# Side-chain requirements for a minibinder against an Acinetobacter phage-like protein

The site on this phage-like protein from Acinetobacter poses a problem of mixed chemistry. Its helices present aromatic and aliphatic side chains interspersed with polar ones, while an adjoining loop is rich in acidic residues. A binder must cover the nonpolar surface without leaving buried charges or hydrogen-bonding groups unpaired.

Target sequence: MKNIKDLKRVTKIGAAIRRELVWQQGANEDNLDFLRETSGDPDVQIGDVVDIKAEVYIKKLSFKAARDASKSFHWKINEKDIEASELKSVDADRLQASHLCGTICVDSAGTPFFDNLEAVYDSEPSFINALYKLADEINNFMGKSQKKSSSDMNSSSSSLHVESAEEHLKKPNET

Starting design, a helical minibinder of 63 residues: MDEQEFKRILRGVLRLAGEGFSEEENERIVRRFAVLFRAMTPEERQRIIRILARQLERLEAAQ

Structure prediction before any mutation:
């Protein structure tokens, strides 16, 4: 790196990684024409299961996206003893949706695919499940940096920051 | 060590306090939280482990 401008791009989470997304869609009257066009197979019949293939880009969860995802954890804050605070509930659907909003991109520049959480909630479950598996592969390095059962070598400090619990545990959703 | 300990404690809290979650949902939550956990400072990792461990003890005592 010889140019400070180039260093900014290297140290920033913005390079989304191209992945092939594949999921299986059942053909029905509503989607038959779309499935025929998308698969390139004009012989698809209602009741067939069609492999749908698309290119997606996946980035690591940014600092801001991690803070947004942490709002899915609801804490009962103990103001007199912050360490006696409790995790009250987890909005699991929001957590998944926040993860997808922060990681699924339409291009290598990191342009978001989903506009908001509602766009995820309105999506087909099979599509979301396939995306989630890919996003987890990119964003879940813990299992790969350890031997399967023994040591925990956590080296994920480089580009992913979470501020909600990191700095101020008096409010888990601190912004 | 920290991450394995965090995951184990969080699973315990989710199982005892998170009624209605499937085992699959619990594992998704644990993995997602672990991503956030890895972004924390060492001090914050220890703090959240302590918070959750104390909660797990209270939940177990209430069994």
């Amino acid at each position: 790196m010889k140019n400070i401008k180039d260093l900014k791009r290297v140290t920033k989470i913005g390079a989304a990684i191209r992945r092939e997304l594949v999921w299986q869609q059942g053909a029905n009257e509503d989607n038959l024409d779309f499935l025929r066009e998308t698969s390139g197979d004009p012989d698809v019949q209602i009741g067939d299961v069609v492999d749908i293939k698309a290119e997606v880009y996946i980035k690591k969860l940014s600092f801001k996206a991690a803070r947004d995802a942490s709002k899915s954890f609801h804490w009962k804050i103990n103001e007199k003893d912050i360490e006696a605070s409790e995790l009250k509930s987890v909005d699991a659907d929001r957590l998944q949706a926040s993860h997808l909003c922060g990681t699924i991109c339409v291009d290598s520049a990191g342009t978001p695919f989903f506009d908001n959480l509602e766009a995820v909630y309105d999506s087909e479950p099979s599509f979301i499940n396939a995306l989630y598996k890919l996003a987890d592969e990119i964003n879940n390095f813990m299992g790969k940096s350890q031997k399967k059962s023994s040591s925990d070598m956590n080296s994920s400090s480089s580009s992913l920051h979470v501020e909600s619990a990191e700095e101020h545990l008096k409010k888990p959703n601190e912004t | 060590m920290d991450e394995q300990e965090f995951k184990r404690i969080l699973r315990g809290v989710l199982r005892l306090a998170g009624e209605g979650f499937s085992e699959e949902e619990n594992e998704r939550i644990v993995r997602r939280f672990a991503v956030l956990f890895r972004a924390m400072t060492p001090e914050e990792r220890q703090r959240i482990i302590r918070i959750l461990a104390r909660q797990l003890e209270r939940l177990e005592a209430a069994q």

All structures and effects on binding described here are computed predictions, not laboratory measurements. Each design makes one or more swaps in the working design, the best binder up to that point, and is compared with it.

## The contact face of helix 2

After F33A/L36Q/I51H, the binder is predicted to bind far more loosely. In the starting design, its Phe33 rests on target Phe73 and Trp75, its Leu36 on target Ala66, Ser70 and Phe73, and its Ile51, in helix 3, on target Glu83 and Ser85. The variant cannot be placed reliably. Shrinking or polarizing these side chains plausibly removes hydrophobic contact, although no swap can be singled out.

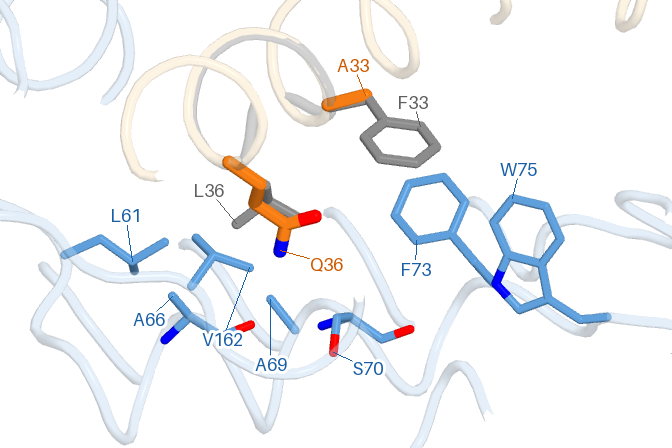
L36Q and F33A are laid onto the earlier pose near target Ala66, Ser70, Phe73 and Trp75, with old side chains gray, new ones orange and target residues blue. Each close-up shows one of several predicted models, with close polar atoms joined by dashes; some don't hold up in repeat predictions, and the text doesn't count them.

For the R31F/L36F/Q55Y variant, we would expect much weaker binding than for the working design. Binder Arg31 gives up its salt bridge to target Asp136, binder Gln55 loses the amide that bonds to the target's Leu87 backbone, and binder position 36 gains bulk. No dependable pose emerges, suggesting that rings substitute poorly for at least one of these residues.

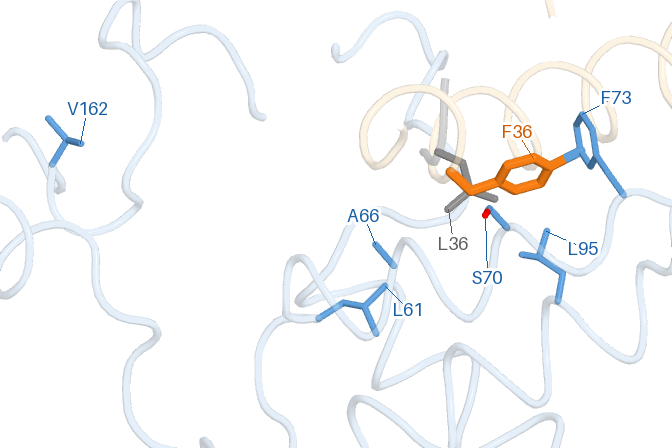
L36F is shown with target Leu61, Ala66, Ser70 and Phe73.

According to the prediction, Q4E/R31E/F33L makes the binder worse at holding the target. Its Gln4, in helix 1, has no stable contact to lose. R31E, however, puts an acid where the binder meets target Asp136, and F33L removes the ring beside target Phe73. Charge repulsion is a reasonable suspect, but the pose is uncertain, and the starting design stays in place.

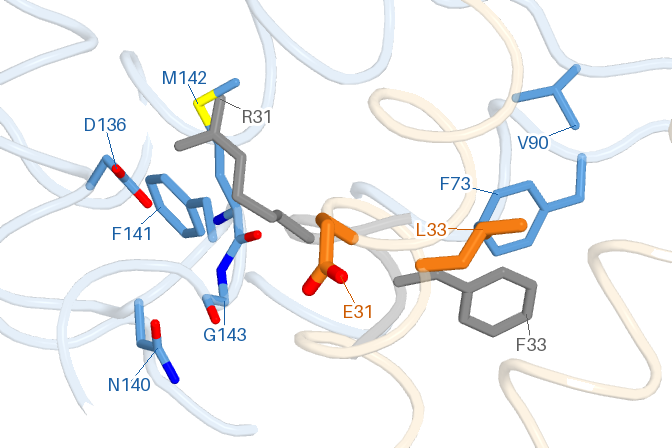
R31E and F33L are shown with target Phe73, Val90, Asp136 and Asn140.

## The end and middle of helix 2

Predicted binding by the A39F variant surpasses that of the working design. Binder Ala39, at the end of helix 2, makes no lasting contact, whereas phenylalanine reaches target Leu61, Phe63 and Ala66 as the pose adjusts. Covering this nonpolar patch probably explains the gain, and A39F is carried forward.

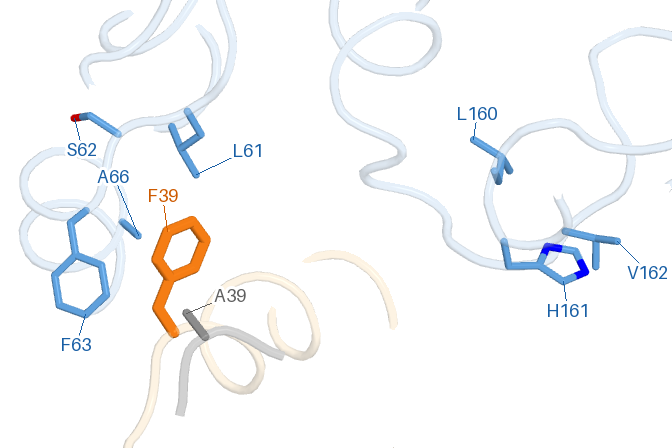
A39F is shown with target Leu61, Ser62, Phe63 and Ala66.

After R38F, the binder is expected to bind more loosely. Its Arg38 donates a hydrogen bond to the backbone of target Asn140, which a phenyl ring cannot do, and the ring finds no steady partner. The binder also moves, separating its Arg32 from target Gln96. This position appears to favor a polar donor.

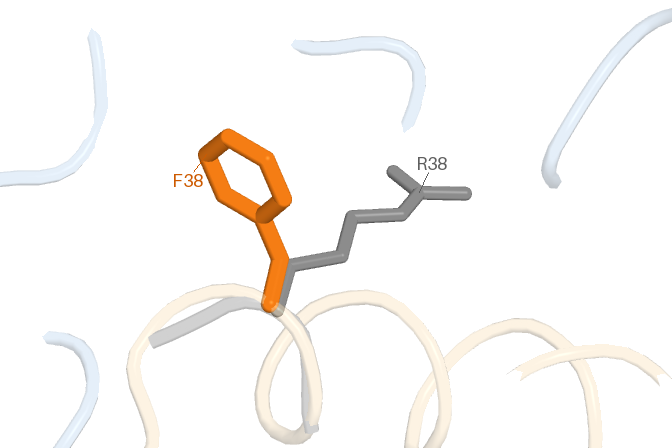
R38F is shown with the old binder laid onto the new pose and no target residue near enough to draw.

For the F33G variant, we would expect stronger binding than for the working design. Binder Phe33 lies against target Phe73, while glycine only grazes target Phe73 and Leu95. The contacts do not explain the gain, and glycine usually destabilizes helices. Since the pose changes, removing the ring may let helix 2 settle more favorably. F33G joins A39F in the working design.

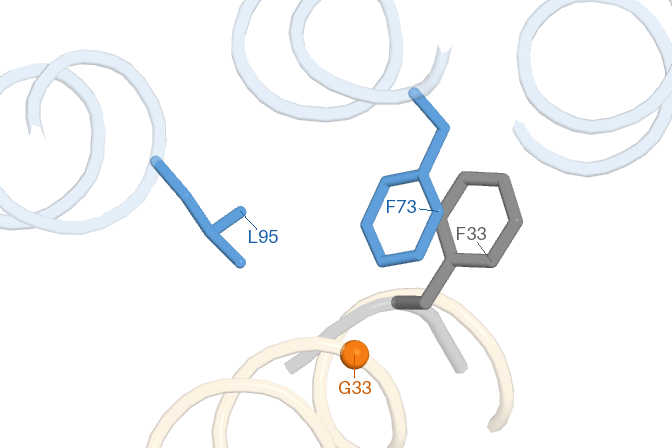
F33G is shown with target Phe73 and Leu95.

According to the prediction, R32Y leaves the binder about as good at holding the target. Both side chains lie along target Leu95, Gln96, His99 and Tyr132. In a shifted pose, tyrosine loses the hydrogen bond to target Tyr132 but reaches target Phe141, and these effects may cancel. The swap is not kept here.

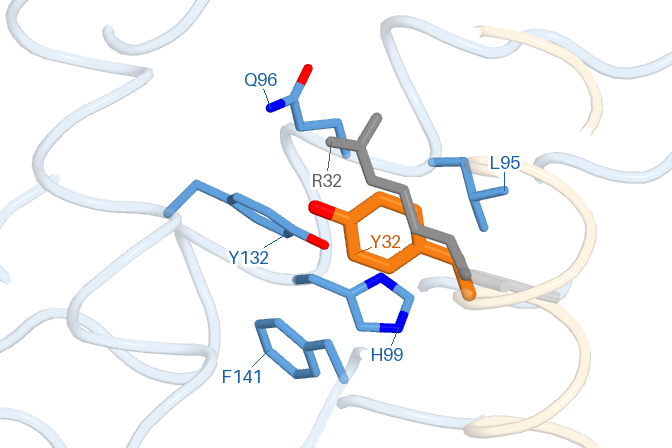
R32Y is shown with target Leu95, Gln96, His99, Tyr132 and Phe141.

## The flanking helices

Predicted binding by the L10P/R45L/R58V variant trails far behind that of the working design. Binder Leu10 only brushes target Phe73 and Leu87, and binder Arg45 has no regular partner, but binder Arg58 forms a salt bridge with target Glu86. Valine cannot supply that charge, and proline may break helix 1. Either could explain why no reliable pose is found.

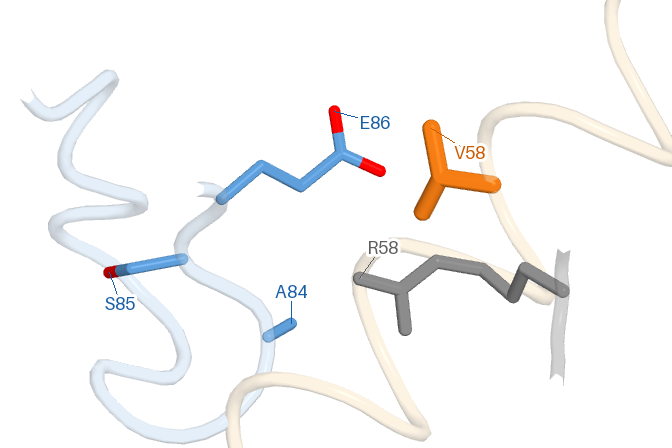
R58V is laid onto the earlier pose beside target Ala84, Ser85 and Glu86.

After E44Q, the binder is predicted to bind much as before. Its Glu44, early in helix 3, skims a target stretch containing Glu163 and Glu166, and glutamine makes no persistent contact. Removing a charge near other acids might seem useful, but this contact is apparently too marginal to matter. Glu44 stays in the binder.

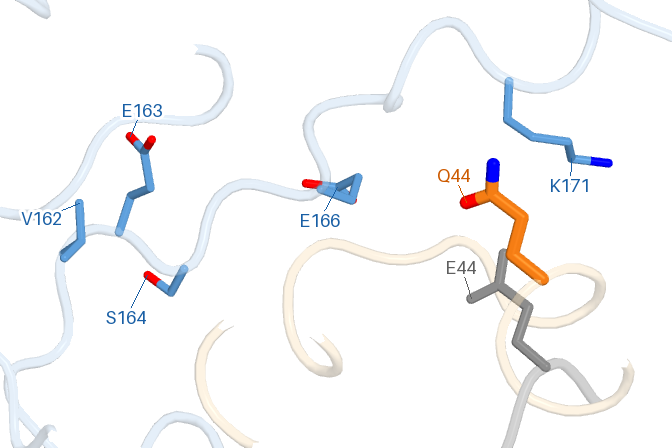
E44Q is shown with target Val162, Glu163, Ser164 and Glu166.

## The central contacts and their surroundings

For the R32Y/G33A/F39K variant, we would expect stronger binding than for the working design. Binder Tyr32 covers the same target residues as arginine, without the hydrogen bond, and binder Ala33 has no steady contact, though it may stabilize the helix. Binder Lys39 still lies against target Leu61 and Ala66 and adds a hydrogen bond to the Leu61 backbone, a role suited to a hydrocarbon chain ending in an amine.

As the pose changes, binder Phe21, Arg28 and Ile29 meet target Ala92, Tyr132 and Phe73, respectively, while binder Leu36 leaves Phe73. Because R32Y alone is roughly neutral, the gain probably involves the other swaps or the combination. All three are carried forward.

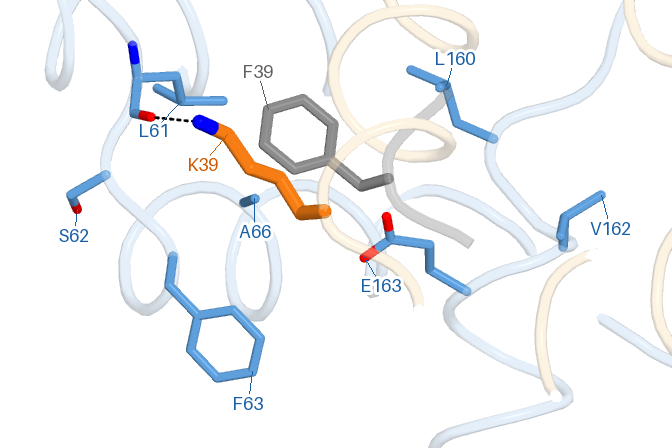
F39K is shown with target Leu61, Ser62, Phe63 and Ala66.

According to the prediction, G12A/L36F/I48L makes the binder far worse at holding the target. Binder Leu36 fits among target Ala66, Ala69, Ser70 and His99, whereas phenylalanine retains only Ala66 and Ser70. Binder Leu48 reaches target Trp75, and binder position 12 remains uninvolved. The displaced binder gains contacts, including a salt bridge from its Arg28 to target Asp93, but loses those its Phe21, Arg28 and Ile29 have just acquired. The ring may be too bulky, although its effect is not isolated.

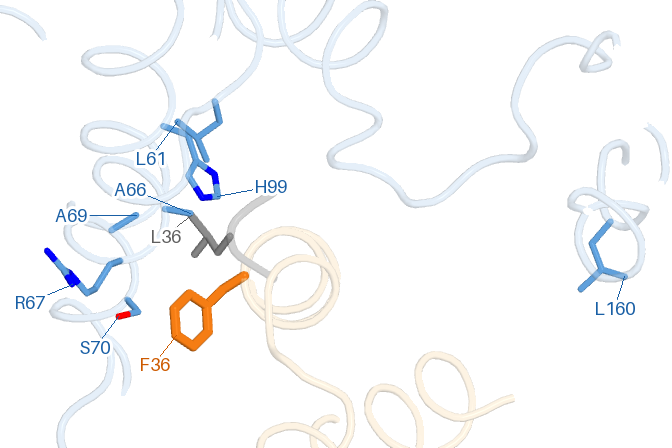
L36F is shown with target Ala66, Ala69, Ser70 and His99.

Predicted binding by the I9L/R28E/Y32R variant trails that of the working design. Binder position 9 stays out of the interface. Binder Glu28 loses arginine's packing against target Tyr132, while binder Arg32 regains its hydrogen bond to that residue. The altered pose also draws binder Ile29 off target Phe73 and Leu95, and binder Arg31 stops packing against target Asp136. These losses seem to outweigh the restored bond.

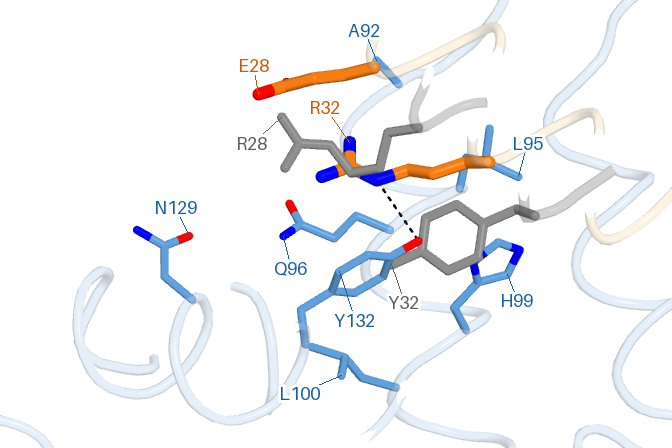
Y32R and R28E are shown with target Leu95, Gln96, His99 and Tyr132.

After I29H, the binder is expected to bind far more loosely. Its Ile29 occupies a hydrophobic cluster formed by target Phe73, Val90, Ala92 and Leu95, and with histidine no trustworthy pose remains. This lone swap establishes the position's importance in the model, probably because a flat, polar imidazole matches neither the shape nor the chemistry of the cluster.

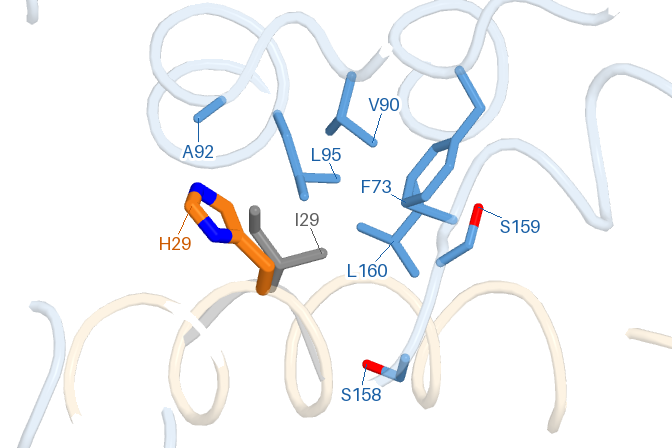
I29H is laid onto the earlier pose among target Phe73, Val90, Ala92 and Leu95.

## The polar edge of helix 2 and the surface of helix 1

For the A33N/V35S/R38F variant, we would expect much weaker binding than for the working design. Binder Val35 sits against target Leu61, His99 and Asn139, while binder Arg38 hydrogen-bonds to target Asn139 and Asn140. Serine offers less nonpolar surface, phenylalanine cannot make those bonds, and asparagine suits a helix less well than the noncontacting Ala33 of the binder. The variant's placement is uncertain. R38F, unfavorable alone in an earlier background, probably contributes.

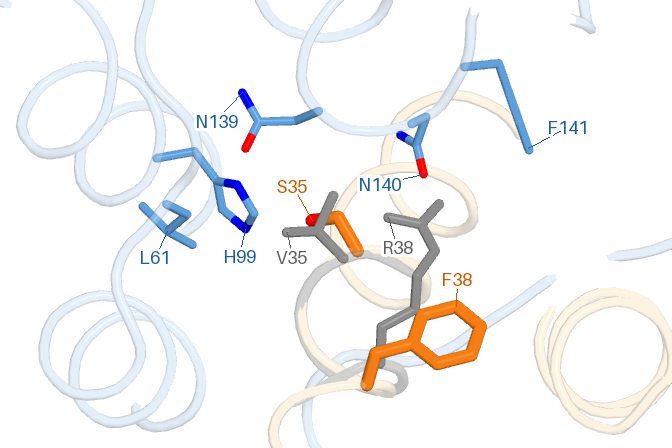
R38F and V35S are laid onto the earlier pose near target Leu61, His99, Asn139 and Asn140.

According to the prediction, G12A/R31E/L36F makes the binder far worse at holding the target. Binder position 12 again contacts nothing steadily. Binder Glu31 loses the salt bridge to target Asp136 and lies against target Met142, while binder Phe36 keeps only target Ser70 of leucine's partners and picks up Leu160. In the new pose, binder Ile29 leaves target Leu95, and binder Tyr32 trades target Gln96 and Tyr132 for Phe73. Charge reversal and added bulk may both unseat helix 2.

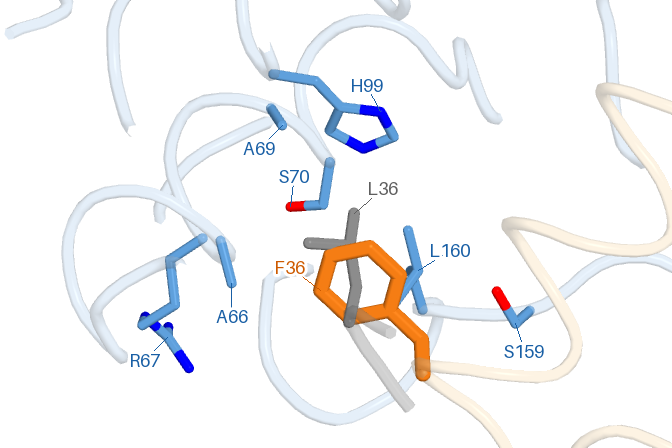
L36F is shown with target Ala66, Ser70, His99 and Leu160.

Predicted binding by the R8A variant resembles that of the working design. Although the pose moves, neither side chain at this helix 1 position holds a stable contact with the target, which is consistent with the lack of effect. The swap is not retained.

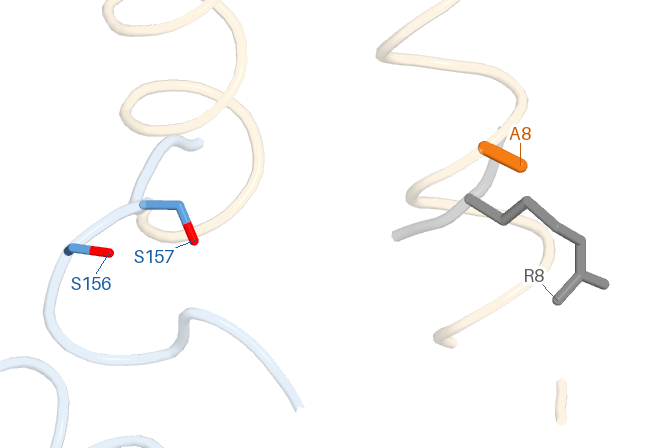
R8A is shown with target Ser156 and Ser157.

After R11L/R31Y/I51Y, the binder is predicted to bind far more loosely. Its Arg11 has no settled partner, but its Arg31 pairs with target Asp136 and its Ile51 rests on target Glu83 and Ser85. Tyrosine removes the charge at position 31 and may crowd the target loop at position 51. Without a reliable pose or separate swaps, these explanations remain tentative.

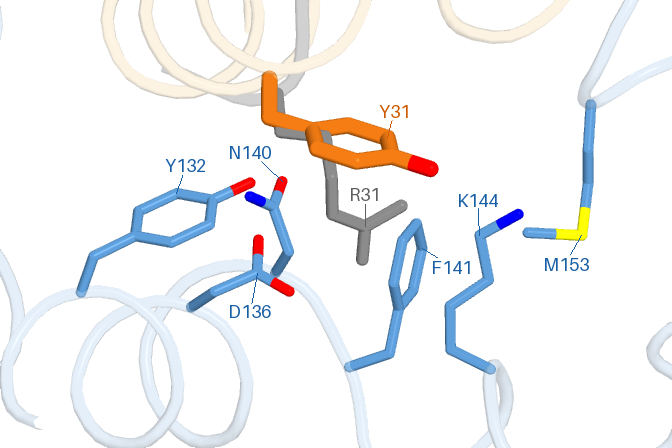
R31Y is laid onto the earlier pose near target Tyr132, Asp136, Asn140 and Lys144.

## The interface as a whole

The best design overall differs from the start by R32Y/F33A/A39K and is predicted to bind far better.

Final sequence: MDEQEFKRILRGVLRLAGEGFSEEENERIVRYAAVLFRKMTPEERQRIIRILARQLERLEAAQ

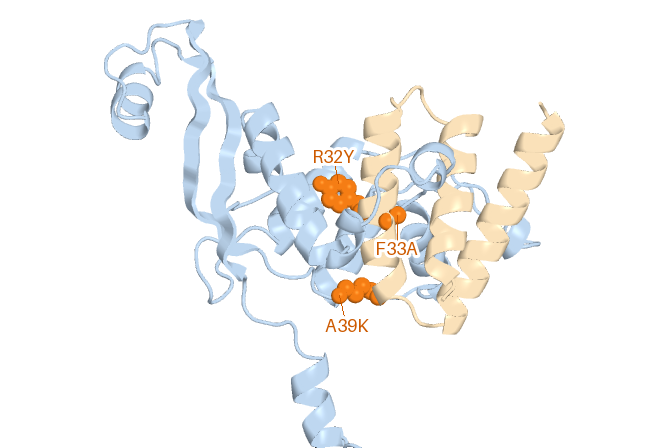
The final complex shows the target in pale blue, the binder in pale orange and the side chains that differ from the start as orange spheres.

The predictions favor a binder whose helix 2 presents an aliphatic center, with Ile29 in the target's hydrophobic cluster and Val35 and Leu36 around target His99. Binder position 33 does best when small, and position 32 accepts tyrosine or arginine. Position 39 benefits from a side chain long enough to reach target Leu61, with lysine also bonding to the backbone.

Around this center, the favored designs keep complementary polar groups: binder Arg31 for target Asp136, and binder Arg38 for target Asn139 and Asn140. On helix 3, binder Arg50, Arg54 and Arg58 pair with target Glu83, Asp81 and Glu86, while binder Ile51 and Gln55 line the same loop.

Single swaps argue most directly against histidine at binder position 29 and phenylalanine at 33 or 38. Combined swaps also caution, less specifically, against a ring or polar group at 36, loss of the positive charge at 31, and proline within helix 1.